Fitting a minibinder to a phosphoenolpyruvate--glycerone phosphotransferase

How does a small helical protein grip a surface where greasy side chains lie beside charged ones? It has to cover the nonpolar groups while leaving the charges either a partner or access to water. That is the problem posed by this site on phosphoenolpyruvate--glycerone phosphotransferase from Alkalicoccus. All structures and binding effects described here are computed, and none has been measured.

The target sequence, possibly one domain of the enzyme, is: MSRTGLIFVSHSRKLAEGVKELLENMQPEAVTAACGGEEDGGIGTNPEVIQRGIESLEGCTEAVILTDLGSAWMNAEIASEISSIPVLLADAPLVEGGLAAVVEAGFGKDAAAVKEAAEKAWDMRKST

The starting binder, 64 residues long, is: PTLEERMYNAMMAEVTKMGSAEEVIAYLRRVVREYIDAAGDDPVGQEEAKAARGAMTNTLADHL

The binder faces the target with its second and third helices. Each mutant is made from the best design so far, called the template, and is compared with it.

The first mutant combines A10->E and R29->Q. A10, in the first helix, has no steady contact with the target, while R29, in the second, lies against the target's E29 and F107. By your best estimate, does the pair strengthen, weaken or preserve binding? It strengthens it, by this prediction. E10 stays clear of the target, and Q29 keeps the F107 contact while trading E29 for a hydrogen bond to the target's Q27. That bond between neutral amides is a plausible cause, but neither substitution is tested alone. This mutant becomes the template.

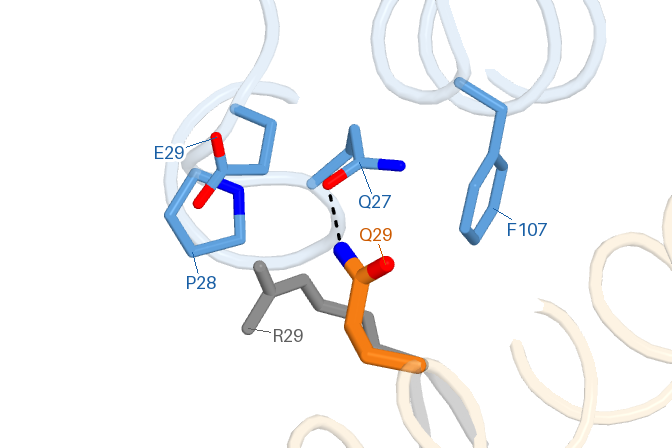
R29->Q near the target's Q27, P28, E29 and F107, with the old side chain gray, the new one orange and target residues blue. Dashes in these pictures mark polar contacts in a single prediction; only those that persist from model to model count as bonds in the text.

Next come R33->K and L60->F. R33, in the second helix, rests on the target's F107, and L60, in the third, on its L99. How do these affect recognition of the target? Predicted recognition suffers badly, and the mutant has no reliable docked position. Lysine lacks arginine's flat guanidinium group, and phenylalanine may be too bulky beside L99, but either could be responsible. The template stays.

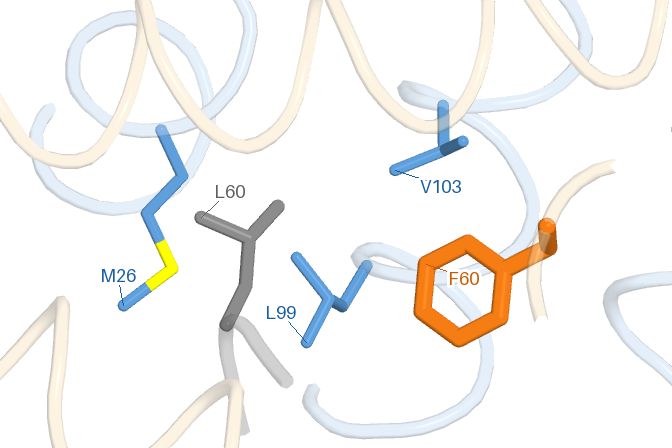
L60->F overlaid on the template's pose, with the target's M26, L99 and V103.

V32 and I36, a turn apart on the second helix, both touch the target's F107. What change in predicted affinity follows from V32->W with I36->V? It falls steeply, and no trustworthy complex emerges. Tryptophan may overcrowd the space around the ring, or the shorter valine may cover it less well. Neither is kept.

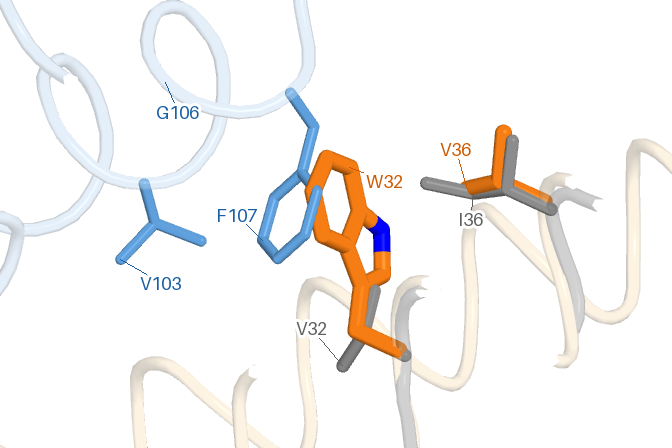
V32->W and I36->V overlaid on the template's pose, with the target's V103, G106 and F107.

R53, in the third helix, forms a salt bridge with the target's E104 and lies against F107 and the similarly charged K109. L64, at the binder's tail, touches the target's M26. Would R53->M with L64->F hurt the binder's grip? Yes, the predicted grip is far weaker, and the binder cannot be placed with confidence. Methionine cannot form the salt bridge, a likely cost, although the larger residue at the tail may also contribute. Both are dropped.

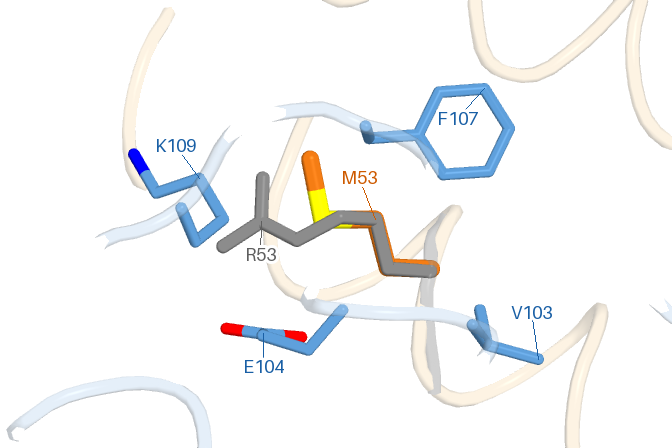
R53->M overlaid on the template's pose, with the target's V103, E104, F107 and K109.

In the template, Q29 hydrogen-bonds to the target's Q27, and both Q29 and I36 touch its F107. What do Q29->R and I36->D do to affinity? They leave the predicted value about unchanged. R29 gives up Q27 and F107 for a salt bridge with the target's E29, while D36 stays on F107 and pairs with the target's K109. The ion pairs may simply offset the lost contacts and the cost of shedding water. The template is retained.

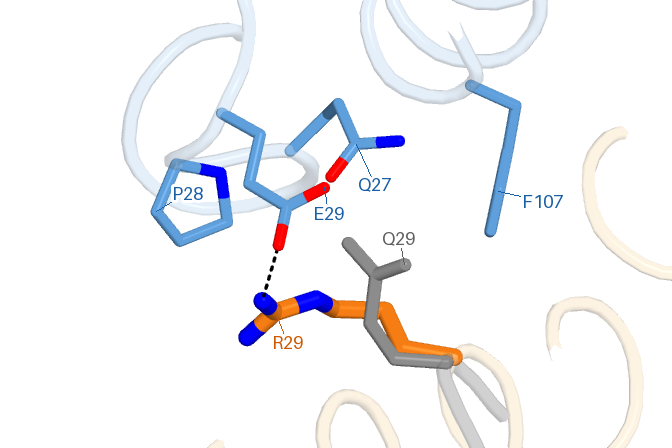
Q29->R beside the target's Q27, P28, E29 and F107.

T57, in the third helix, sits against the target's L99, A100 and M124. Which direction does binding move with T57->I? Downward, in the prediction. I57 keeps those neighbours and also reaches the target's V103, so the contacts alone do not explain the loss. Perhaps the space suits the smaller threonine, even among nonpolar groups. T57 stays.

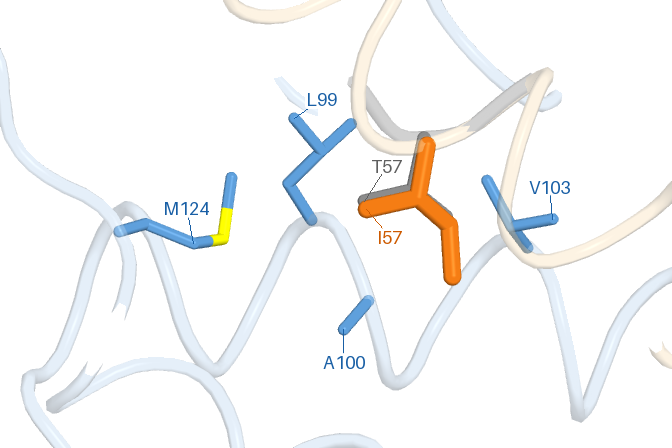
T57->I among the target's L99, A100, V103 and M124.

A21, in the second helix, has no lasting contact with the target. Would you estimate that A21->K strengthens, weakens or preserves binding? It preserves it, by this computed estimate. The lysine finds no steady partner either and probably remains in water. It is not adopted.

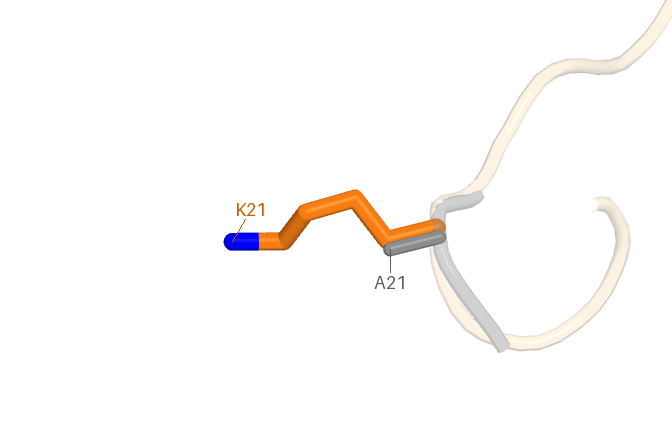
A21->K, with no target residue close enough to be drawn.

I36 rests on the target's F107. What is the effect of I36->M on recognition? Predicted recognition improves. M36 touches the same ring and gains no new partner, so the contacts give no clear explanation. A flexible, unbranched side chain with a polarizable sulfur may settle on the ring more comfortably. This mutant becomes the template, carrying E10, Q29 and M36.

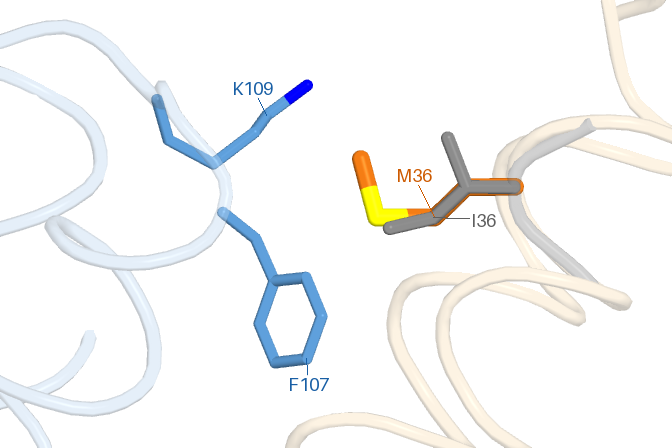
I36->M beside the target's F107 and K109.

N58, in the third helix, only grazes the target's M124. How does predicted affinity respond to N58->L? It holds steady. Leucine makes fuller contact with M124, but this spot may be too peripheral for extra nonpolar surface to pay. The template keeps N58.

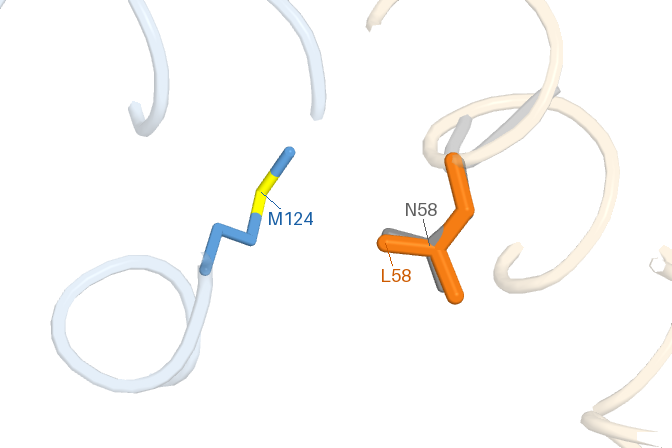
N58->L next to the target's M124.

I25, in the second helix, nestles against the template's contact points M26 and P28 on the target. Would I25->E hurt the binder's grip? Yes, predicted binding weakens drastically, and no dependable pose remains. This single substitution brings a carboxylate to two nonpolar side chains, which probably cannot replace the water it would lose. I25 stays.

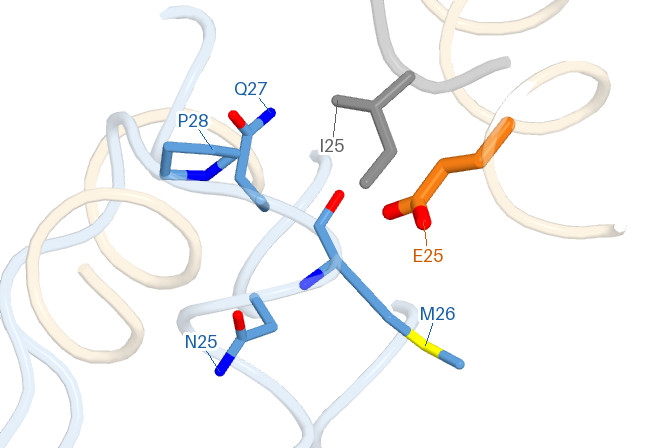
I25->E overlaid on the template's pose, with the target's N25, M26, Q27 and P28.

The next mutant pairs I25->K, at that same contact with the target's M26 and P28, with T57->L, where threonine touches the target's L99, A100 and M124. What does this do to affinity? It lowers predicted affinity sharply. K25 hydrogen-bonds to the target's N25, including its backbone, and keeps M26 but loses P28. L57 loses L99. Elsewhere, the binder's K50 loses its salt bridge to the target's E116, R53 its packing on E104, and M56 its contact with V103. The third helix appears to be displaced, though the blame cannot be divided between the substitutions. Neither is kept.

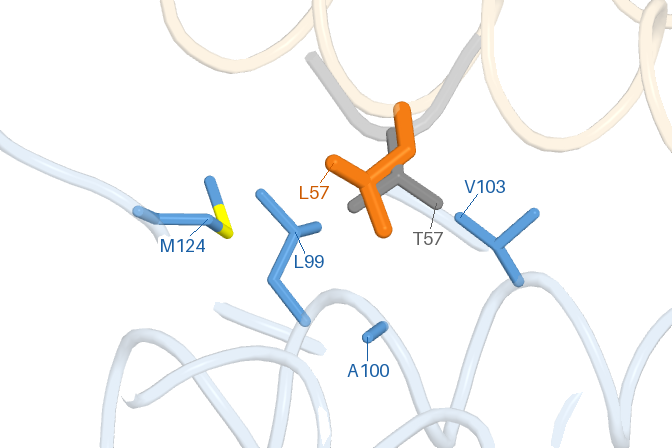
T57->L among the target's L99, A100, V103 and M124.

R53 pairs with the target's E104 and lies along F107 and K109, while L64 touches the target's M26. Which way does binding move with R53->K and L64->E? Far downward in the model, which yields no convincing complex. Lysine keeps the charge but lacks arginine's reach and flat end, and glutamate is a poor match for methionine. These positions change only together, so their separate importance is unresolved. The template stands.

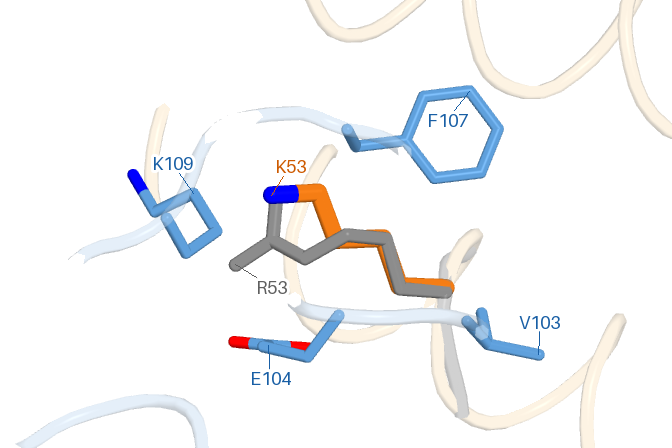
R53->K overlaid on the template's pose, with the target's V103, E104, F107 and K109.

Neither A21 nor V31, both in the second helix, has a steady target contact. Does A21->K with V31->A strengthen, weaken or preserve binding? It preserves it, by this prediction. Here K21 hydrogen-bonds to the target's N25, while A31 stays out of contact. The bond is absent with A21->K alone and brings no evident gain, so it is probably marginal. Neither substitution is carried forward.

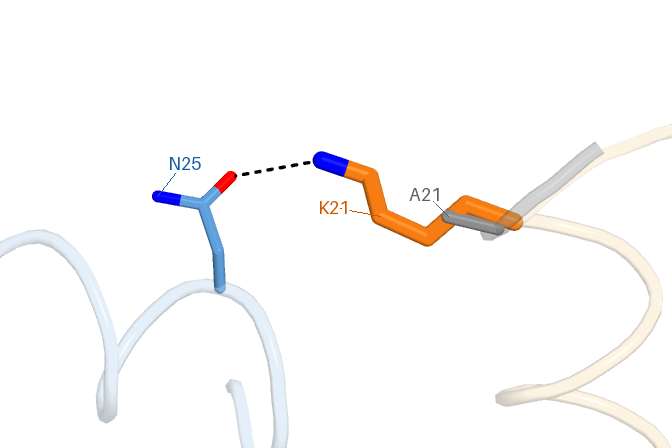
A21->K near the target's N25.

N9, in the first helix, makes no regular contact with the target. How does N9->D affect recognition? Predicted recognition looks essentially the same. D9 also has no partner, and its charge is presumably too remote to matter. The template is unchanged.

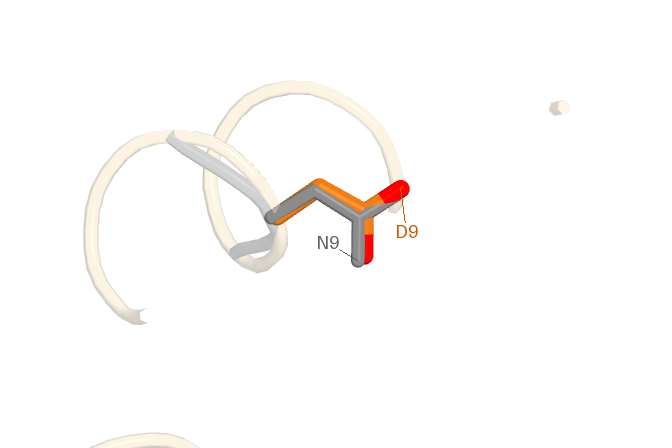
N9->D, with no target residue near enough to be drawn.

L60 lies against the target's L99. What change in predicted affinity results from L60->Y? It falls. Y60 keeps L99, reaches the target's M26 and V103, and hydrogen-bonds to the backbone of M26. Meanwhile the binder's I25 loses the target's P28, and Q29 loses F107. The larger ring seems to win its own contacts by nudging the second helix away. L60 stays.

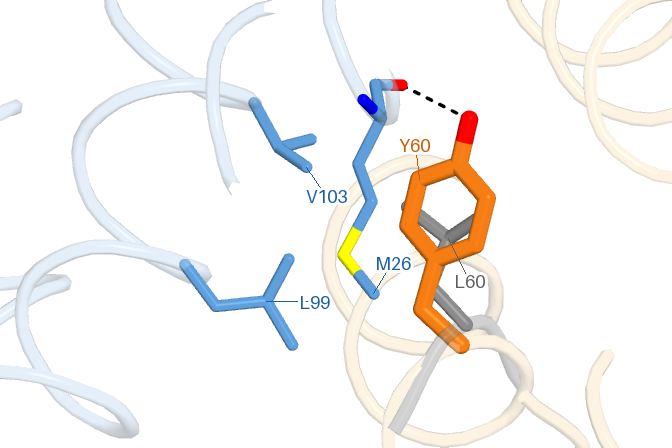
L60->Y among the target's M26, L99 and V103.

Q29 hydrogen-bonds to the target's Q27 and, like M36, touches its F107. Would Q29->F with M36->I hurt the grip? Yes, predicted binding is much weaker. F29 lies against the target's E29 and F107 but cannot make the hydrogen bond. I36 still touches F107, and the binder's T57 loses the target's M124. Restoring isoleucine undoes an earlier gain, and the size of the drop suggests that a nonpolar ring at this polar edge adds a cost of its own. Both are discarded.

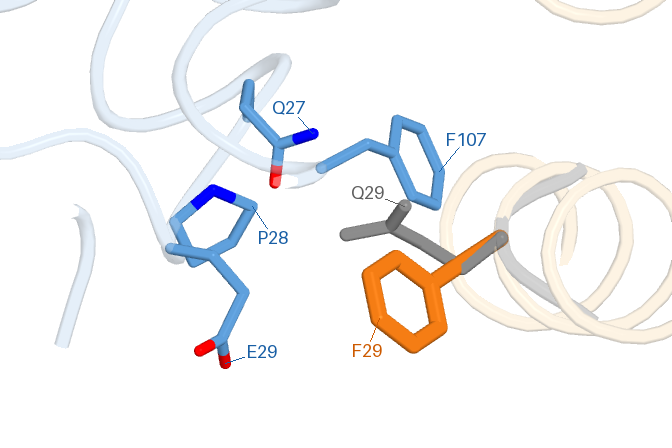
Q29->F beside the target's Q27, P28, E29 and F107.

Y35 is in the second helix but has no steady target contact. What does Y35->I do to affinity? It leaves predicted affinity about where it was. I35 makes no contact either, so this position seems to contribute little to the interface despite adjoining M36. Y35 is retained.

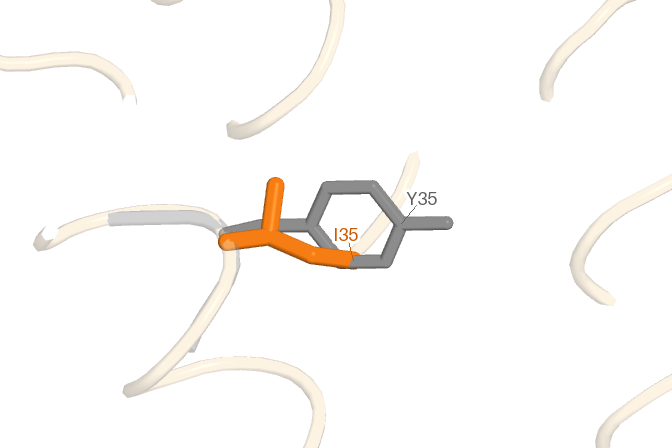
Y35->I, with no target residue close enough to appear.

K50, in the third helix, forms a salt bridge with the target's E116 and sits near its positively charged K120. Which direction does binding move with K50->H? Nowhere; the prediction stays about flat. H50 loses the bridge and only brushes the target's E104 and K120. Relief from repulsion may balance the lost attraction, or the bridge may be worth little. The template keeps K50.

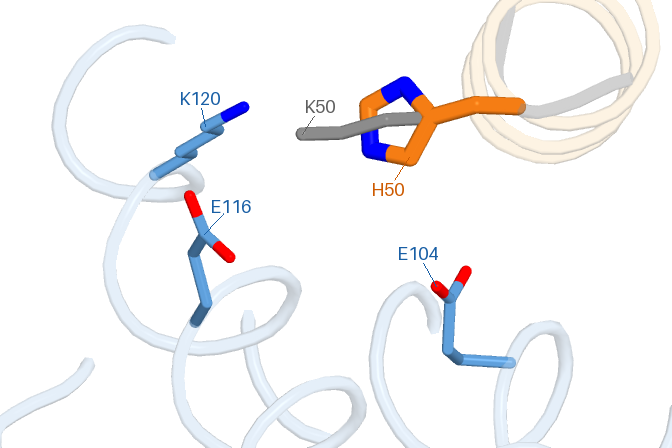
K50->H near the target's E104, E116 and K120.

I25 touches the target's M26 and P28, and L60 touches its L99. What is your estimate for I25->K with L60->W: stronger, weaker or preserved binding? Far weaker, by this prediction, with no credible docking arrangement. The pair puts a charge at position 25 and a large ring at position 60, and each echoes an earlier single substitution that lowered predicted binding. Both may contribute, and neither is kept.

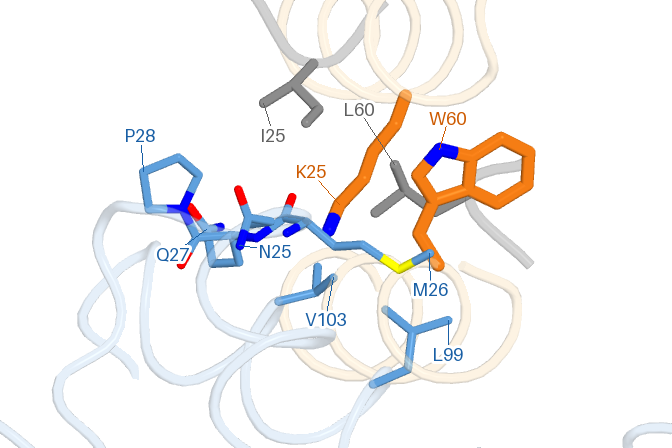
I25->K and L60->W overlaid on the template's pose, with the target's N25, M26, Q27, P28, L99 and V103.

The best design overall therefore carries A10->E, R29->Q and I36->M. It is predicted to bind better than the starting design, and its interface is modelled with confidence.

Its sequence is: PTLEERMYNEMMAEVTKMGSAEEVIAYLQRVVREYMDAAGDDPVGQEEAKAARGAMTNTLADHL

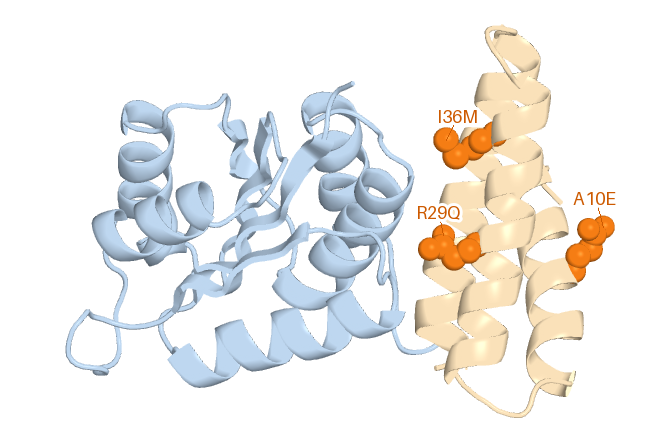
The whole final complex, with the target pale blue, the binder pale orange and side chains that differ from the start as orange spheres.

What does this target want from a binder? The predictions favor surrounding its F107 with the binder's Q29, V32, R33, M36, R53 and M56. Methionine does better than isoleucine at position 36. Position 29 appears to suit a polar side chain, with glutamine able to bond to the target's Q27. Arginine at 53 supplies both packing and a salt bridge to the target's E104. It is worth keeping, as are V32, R33 and L64, although the evidence for these comes only from double mutants.

Along the target's nonpolar surface, the predictions favor a close fit: isoleucine at binder position 25 against M26 and P28, a compact threonine at 57 against L99, A100 and M124, and leucine at 60 against L99. Binder positions 9, 21, 31, 35, 50 and 58 tolerate the substitutions tried without a clear gain. The predictions argue against charge at 25, larger side chains at 57, and aromatic rings at 60 and probably 29. They also discourage adding contacts for their own sake, since a side chain that touches more of this target can still loosen the modelled fit elsewhere.